Researcher: The binder covers a mostly helical surface near the start of the target chain, where aromatic and aliphatic side chains lie among charged ones. The target is a histidine kinase from an unclassified Hymenobacter, possibly just one domain of it, and the binder is a nanobody.

Target sequence: MLNPFEFQQARVKQVVFKSRLRSVLYGVRDAEPDLCALPANPLHQWVEQHLRPSYPAAAELPQLDAVLRRQLARGQALLDQYRRGRIEEARAGLTALDADAAEIDGLLQSLEQQGAAA

Starting nanobody: EVQLLESGGGLVQPGGSLRLSCAASGRISDDYGMGWFRQAPGKGREFVATIVWSVDVTYYGDSVKGRFTISRDNSKNTAYLQMNSLRAEDTAVYYCAALVVLKDVGPDGSGADYWGQGTQVTVSS

Backbone model:
């Protein structure tokens, strides 16, 4: 079972991803080539390295897999829009990630609460 | 290379307050956060509070939520831990640590990159 501190670190990885994507779309930093690639995503890595081994049968895992892929696909689409010069469209699209972030947080919270009840 | 120096520990009565400081000797990049961990006599080291500088996110251990506040002074490369409503169970050596934001760190601080030498906080009547 994972400690609440470990779940908080996972939440931070999610927050950092959104912040880095926003910074790219506002011209504050350059995009890393793999910013929206699943294998390079720190939260996905954490899921595979720590979460899945500790909760192998949890119903939340397929849902988390799906929302992570959807979030990264949205992020890549925004980067593509930005690179094509559709800068205001890309920036406006950041709000679509709020629902993905909320779903991720809810799934992590559900898993964290299962560990606390056990 | 970063060196961390804690200060502000001491003896205080229950219900009192202390403010701990952690000064970094080098620049800590936005890829880092600062955390406080503590170790009471005969116990394992445990997480107290973390601040992630790039996104200004704070997180607290359950036993200190509502009583402790972590903060940062960007101009001086210093993190603070304001400890209010202190209890005897808060008696411990408090350690500051620098944490790479995306690196996995254990609840006892295992995996943190830099550590201070610790400062004693004693809460006693």
């Amino acid at each position: 079972m994972l400690n609440p501190f470990e779940f908080q670190q996972a939440r931070v990885k999610q927050v950092v991803f959104k912040s880095r994507l926003r910074s790219v779309l506002y011209g504050v930093r350059d995009a890393e080539p793999d910013l929206c690639a699943l294998p390079a995503n720190p939260l996905h890595q954490w899921v595979e390295q720590h979460l899945r081994p500790s909760y192998p049968a949890a119903a939340e895992l397929p849902q988390l897999d799906a929302v992570l892929r959807r979030q990264l696909a949205r992020g890549q689409a925004l980067l593509d829009q930005y690179r094509r010069g559709r800068i205001e469209e890309a920036r406006a699209g950041l709000t679509a990630l709020d629902a993905d972030a909320a779903e991720i947080d809810g799934l992590l919270q559900s898993l964290e609460q299962q560990g606390a009840a056990a | 290379e970063v060196q961390l120096l804690e200060s502000g520990g001491g003896l205080v009565q229950p219900g009192g307050s202390l403010r701990l400081s952690c000064a970094a000797s080098g620049r800590i990049s936005d890829d880092y956060g600062m955390g406080w961990f503590r170790q009471a006599p005969g116990k394992g080291r445990e997480f107290v509070a973390t601040i992630v500088w790039s996104v200004d996110v704070t997180y607290y251990g359950d036993s200190v939520k509502g009583r402790f506040t972590i903060s940062r002074d960007n101009s001086k490369n210093t993190a603070y831990l304001q400890m209010n409503s202190l209890r005897a169970e808060d008696t411990a050596v408090y350690y500051c640590a620098a944490l790479v934001v995306l690196k996995d760190v254990g609840p006892d601080g295992s995996g943190a990159d830099y550590w201070g030498q610790g400062t004693q906080v004693t809460v006693s009547s």

How do they meet?

Modeller: All structures and binding changes here are computational predictions, not observations. Numbering is sequential along each chain, not an antibody scheme. Of the binder's three loops, CDR1 pairs Asp31 with target Arg20, CDR2 lies against target Phe5, Gln8, Val12, Val15 and Val16, and CDR3 reaches target Asn3, Phe5, Gln9, Lys13, Val16, Pro42 and His50. Framework Phe47 also rests on target Phe5.

Researcher: Call the best design so far the parent. Does changing binder glycine 106 to glutamate enhance binding?

Modeller: No, predicted binding is essentially unaltered, so the parent stays. Gly106 in CDR3 only grazes target Phe5. The glutamate puts its negative charge near target Glu6, an unpromising neighbour, though at no evident net cost.

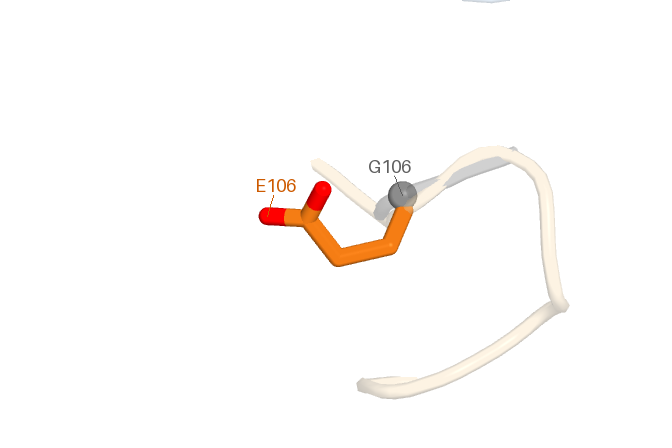
Glycine 106 to glutamate, with the old side chain gray and the new one orange; target residues, blue in close-ups, are too distant to appear here. Here and below, any dashes link polar atoms that lie close in one sampled model; the text goes by what most predictions agree on, which may be fewer bonds.

Researcher: Is the glycine 33 to alanine mutant a stronger binder?

Modeller: No, it's predicted to be weaker. Neither residue at this CDR1 position holds a steady target contact. Elsewhere, binder Tyr59 trades target Phe5 for Val12, and binder Val101 replaces Val55 against target Val16, so the added methyl may act indirectly by shifting the loops.

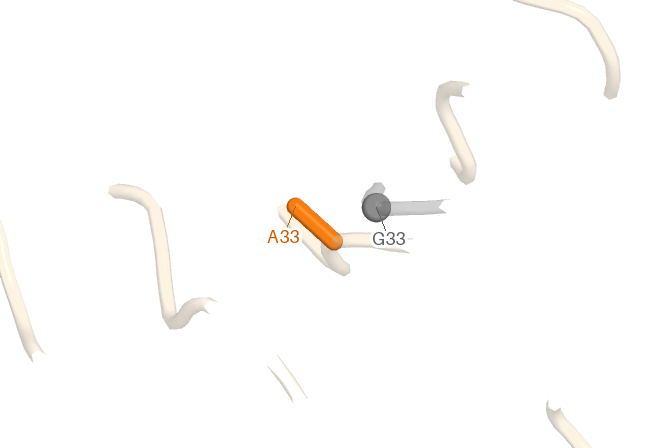
Glycine 33 to alanine, with no target residue close enough to draw.

Researcher: How would you describe the impact of valine 105 to proline?

Modeller: Strongly negative, most likely. Val105 in CDR3 rests against target Phe5 and hydrogen-bonds through its backbone to target Gln9. The mutant cannot be placed reliably on the target. Proline lacks a backbone NH and restricts loop shape, either of which might undo that arrangement.

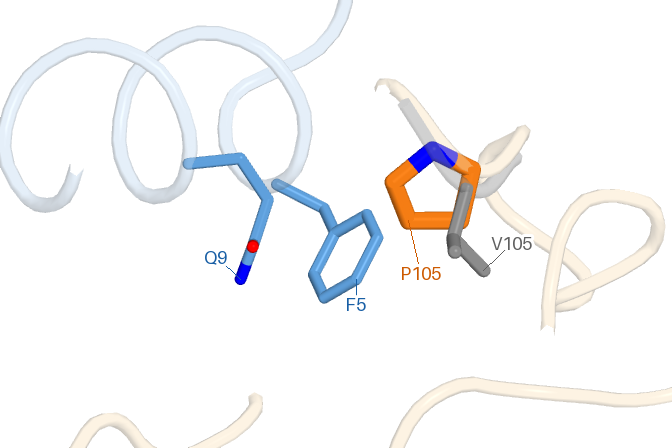
Valine 105 to proline, with target Phe5 and Gln9.

Researcher: Could you check whether aspartate 104 to tyrosine, together with aspartate 113 to glutamate, gives the target a stronger partner than the parent?

Modeller: Yes, a stronger partner is predicted, and both CDR3 substitutions carry forward. Asp104 forms a salt bridge with target Lys13 and a hydrogen bond to target His50. Tyr104 instead hydrogen-bonds to target Glu6 and lies against both Glu6 and His50. Binder Pro107 also gains contact with Glu6, while binder Leu102 loses its backbone bond to Lys13. Position 113 has no steady contact either way. The ring's broader packing is a plausible cause, but the two substitutions are not separated.

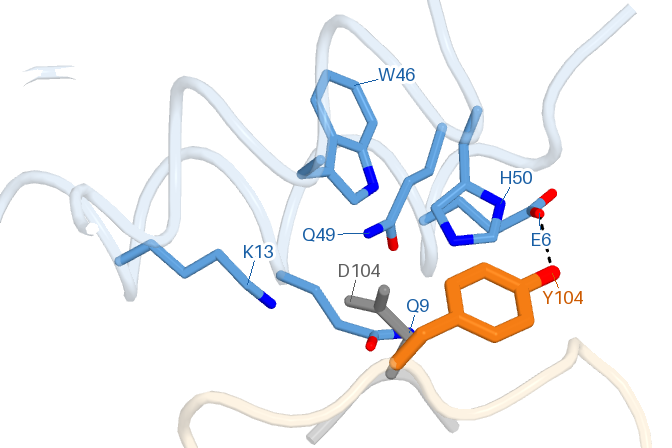
Aspartate 104 to tyrosine, with target Glu6, Gln9, Lys13, Trp46, Gln49 and His50.

Researcher: Does valine 52 to isoleucine, combined with valine 101 to proline, enhance binding?

Modeller: No, it reduces predicted binding, and neither is kept. In CDR2, Ile52 covers target Val12 as valine does. In CDR3, Val101 only brushes target Val12, Lys13 and Val16, whereas Pro101 makes a backbone hydrogen bond to Lys13. These contacts don't explain the loss, and either substitution could be responsible.

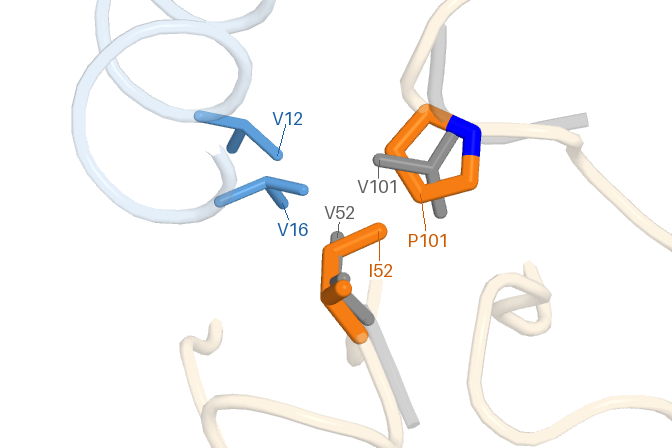
Valine 52 to isoleucine and valine 101 to proline, with target Val12 and Val16.

Researcher: Is the tyrosine 59 to glutamine mutant a stronger binder?

Modeller: No, it's computed to be far weaker. In this parent, Tyr59 in CDR2 spans target Pro4, Phe5 and Gln8, while glutamine keeps only Gln8. A narrow polar side chain probably cannot replace a broad ring against those nonpolar residues.

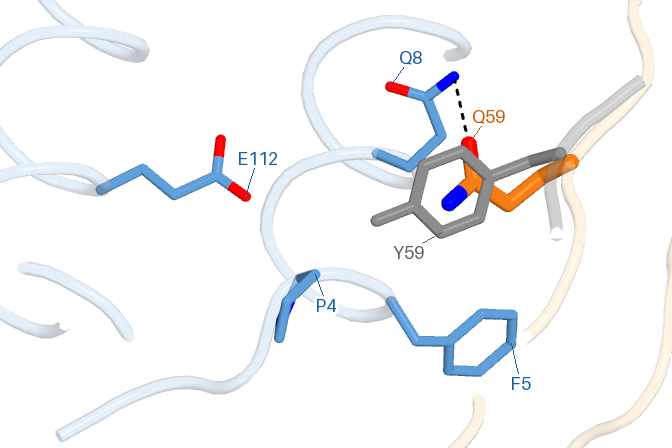
Tyrosine 59 to glutamine, with target Pro4, Phe5, Gln8 and Glu112.

Researcher: What is the impact of proline 107 to valine?

Modeller: Negative, most likely. Pro107 in CDR3 sits against target Asn3 and Glu6. Valine keeps Asn3 but exchanges Glu6 for target Phe5. That new hydrophobic contact may not repay the loss of the Glu6 contact and of proline's hold on the loop.

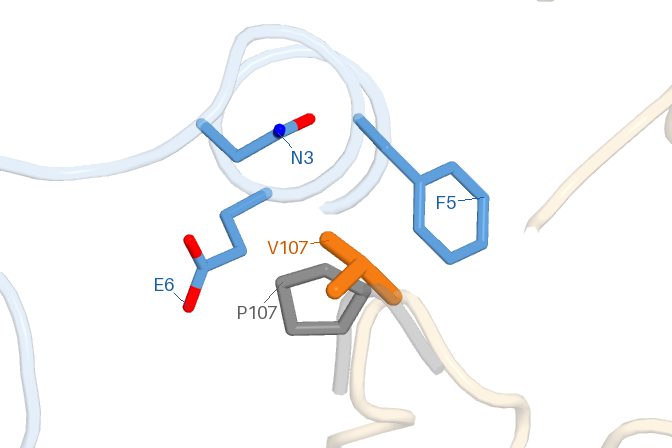
Proline 107 to valine, with target Asn3, Phe5 and Glu6.

Researcher: Does glycine 106 to leucine give the target a stronger partner than the parent?

Modeller: No, a weaker one is expected. Glycine skims target Phe5, and leucine does little more than skim Phe5 and Glu6. Binder Lys103 gains a backbone bond to target Lys13, and binder Tyr104 reaches target Trp46, so the contacts leave the decline unexplained.

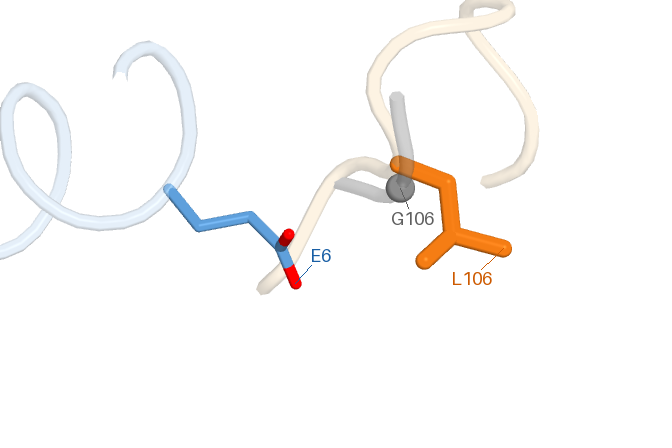
Glycine 106 to leucine, with target Glu6.

Researcher: Does valine 100 to asparagine enhance binding?

Modeller: Yes, it enhances predicted binding, and this mutant becomes the parent. Neither residue at this CDR3 position steadily touches the target. Elsewhere, binder Asp30 gains a salt bridge with target Arg29, and binder Tyr59 and Val101 settle onto target Val12, while binder Thr50 leaves target Phe5. The benefit seems indirect, perhaps through the shape of the loop.

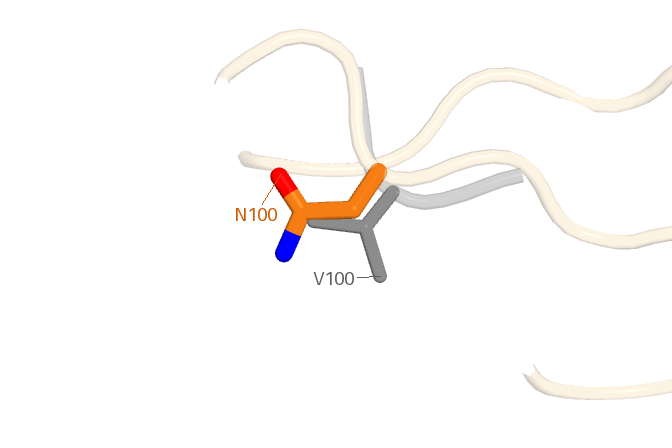
Valine 100 to asparagine, with no target residue close enough to draw.

Researcher: On this new parent, does tyrosine 59 to glutamine make a stronger binder?

Modeller: No, it's modelled as weaker again, though less drastically. Tyr59 now contacts target Gln8 and Val12, and glutamine retains only Gln8. Both parents lose nonpolar contact with this substitution, which suggests that the ring's coverage matters.

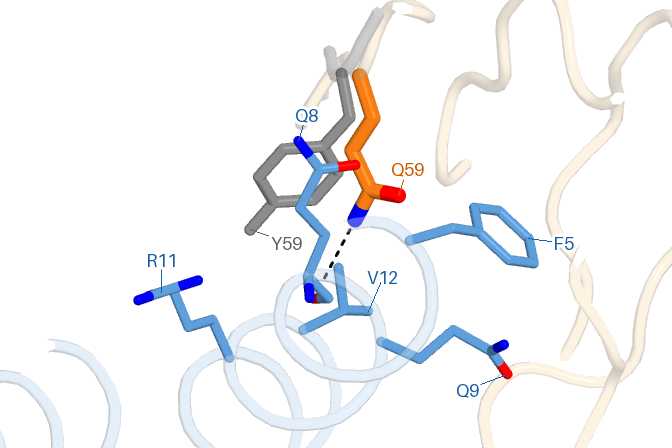
Tyrosine 59 to glutamine, with target Phe5, Gln8, Gln9, Arg11 and Val12.

Researcher: How would you describe the impact of valine 101 to leucine plus tyrosine 104 to aspartate?

Modeller: Strongly negative, most likely. Asp104 recovers its salt bridge to target Lys13 and hydrogen bond to target His50, but gives up the tyrosine's packing and its bond to target Glu6. Leu101 keeps target Val12 and adds Val16, yet loses valine's backbone bond to Lys13. Among other shifts, binder Val52 and Val55 lose their contacts with target Val12 and Val15, respectively. This fits a preference for tyrosine at 104, although the leucine may share the blame.

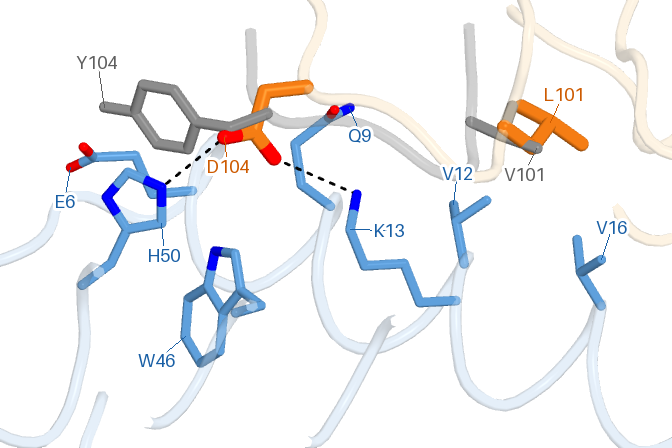
Valine 101 to leucine and tyrosine 104 to aspartate, with target Glu6, Gln9, Val12, Lys13, Val16, Trp46 and His50.

Researcher: Could you check whether leucine 102 to aspartate gives the target a stronger partner?

Modeller: Yes, a stronger partner by prediction, and it becomes the parent. Leu102 in CDR3 lies against target Arg20 and Pro42. Aspartate keeps Pro42 and forms a salt bridge with Arg20, probably suiting that positive neighbour better than a hydrocarbon does. Binder Phe37 and Thr50 also gain target Phe5, and binder Val101 gains target Val16, while binder Asp30 and Tyr59 lose target Arg29 and Val12, respectively.

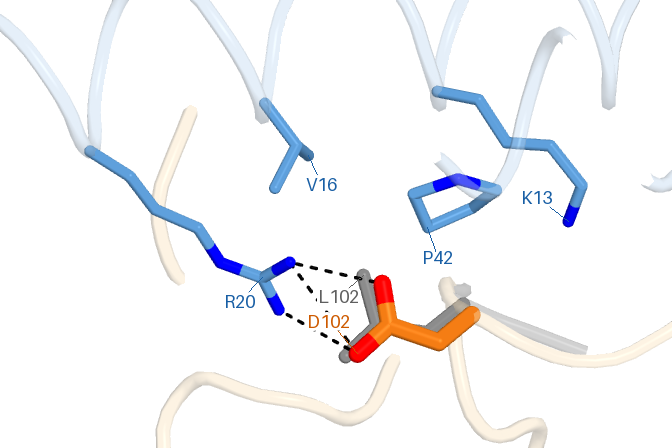
Leucine 102 to aspartate, with target Lys13, Val16, Arg20 and Pro42.

Researcher: Does valine 105 to lysine enhance binding?

Modeller: No, it sharply reduces predicted binding. Lysine keeps valine's contact with target Phe5 and backbone bond to target Gln9, and adds packing against Gln9. However, binder Thr50 and Tyr59 both lose Phe5. A long, charged side chain may disturb the hydrophobic cluster around that ring.

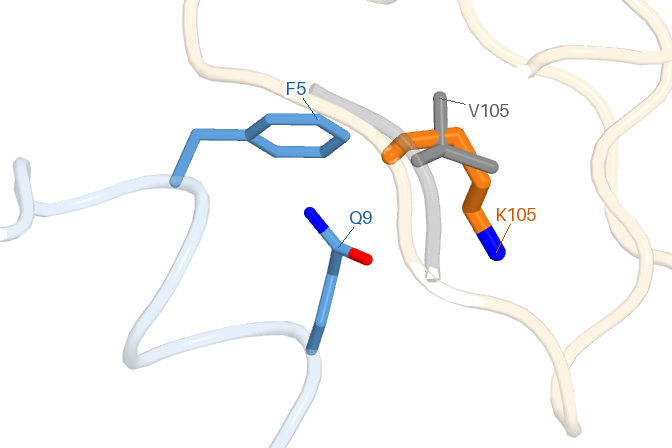
Valine 105 to lysine, with target Phe5 and Gln9.

Researcher: Is the mutant with serine 54 to proline and tyrosine 104 to phenylalanine a stronger binder?

Modeller: No, it's expected to be weaker. Ser54 in CDR2 lightly touches target Val16, whereas proline has no steady contact, and neighbouring Val55 loses Val16 too. Phe104 stays against target Glu6 and His50 and adds Trp46, but lacks the hydroxyl to bond with Glu6. Either the missing bond or an altered CDR2 could account for the drop.

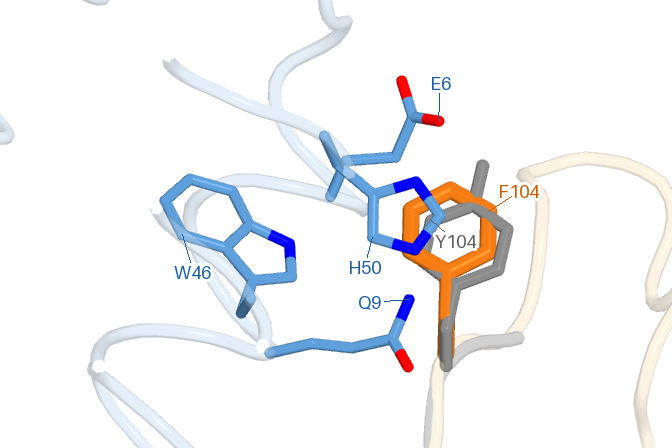
Tyrosine 104 to phenylalanine, with target Glu6, Gln9, Trp46 and His50.

Researcher: What is the impact of valine 105 to isoleucine?

Modeller: Negligible, most likely, so valine stays. Isoleucine preserves the contact with target Phe5 and the backbone bond to target Gln9, and its extra packing against Gln9 brings no clear gain. Set beside proline and lysine, it suggests that this position suits a branched hydrophobic residue with an ordinary backbone.

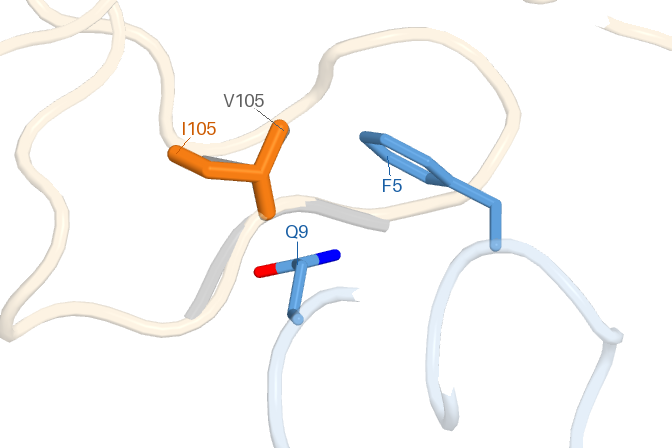
Valine 105 to isoleucine, with target Phe5 and Gln9.

Researcher: Which design is best overall?

Modeller: The one carrying valine 100 to asparagine, leucine 102 to aspartate, aspartate 104 to tyrosine and aspartate 113 to glutamate. It is predicted to bind far better than the start, with a confidently modelled interface.

Final nanobody: EVQLLESGGGLVQPGGSLRLSCAASGRISDDYGMGWFRQAPGKGREFVATIVWSVDVTYYGDSVKGRFTISRDNSKNTAYLQMNSLRAEDTAVYYCAALNVDKYVGPDGSGAEYWGQGTQVTVSS

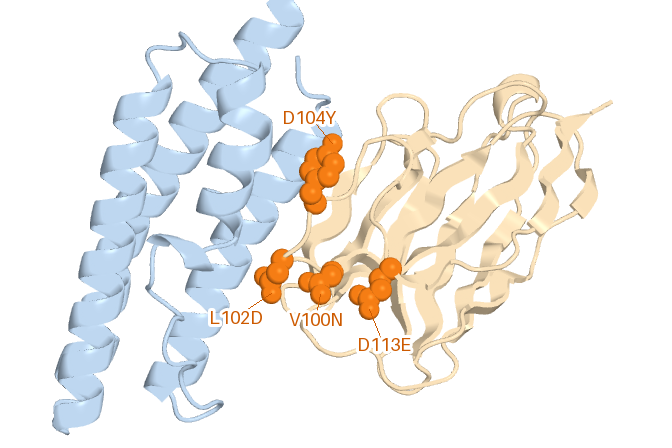
The final complex, with the target pale blue, the binder pale orange and the side chains that differ from the start as orange spheres.

Researcher: What does this target want from a binder?

Modeller: The predictions favor a largely nonpolar cluster around target Phe5, built from binder Phe37, Phe47, Thr50, Tyr59 and Val105, with a ring at 59 and valine or isoleucine at 105. Binder Val52, Val55 and Val101 cover the target's Val12, Val15 and Val16, while backbone hydrogen bonds tie CDR3 to target Gln9 and Lys13.

Around that core, they favor aspartate at binder 102, joining Asp31 on target Arg20, and proline at binder 107 against target Asn3 and Glu6. Tyrosine at binder 104 appears to suit target Glu6 and His50, though all the evidence comes from paired substitutions. Asparagine at binder 100 seems to help without steady contact.

In the binder, the predictions argue most strongly against proline or lysine at 105 and glutamine at 59. They also favor leaving Gly33 and Gly106 alone, since the side chains tried there bring either a loss or no gain.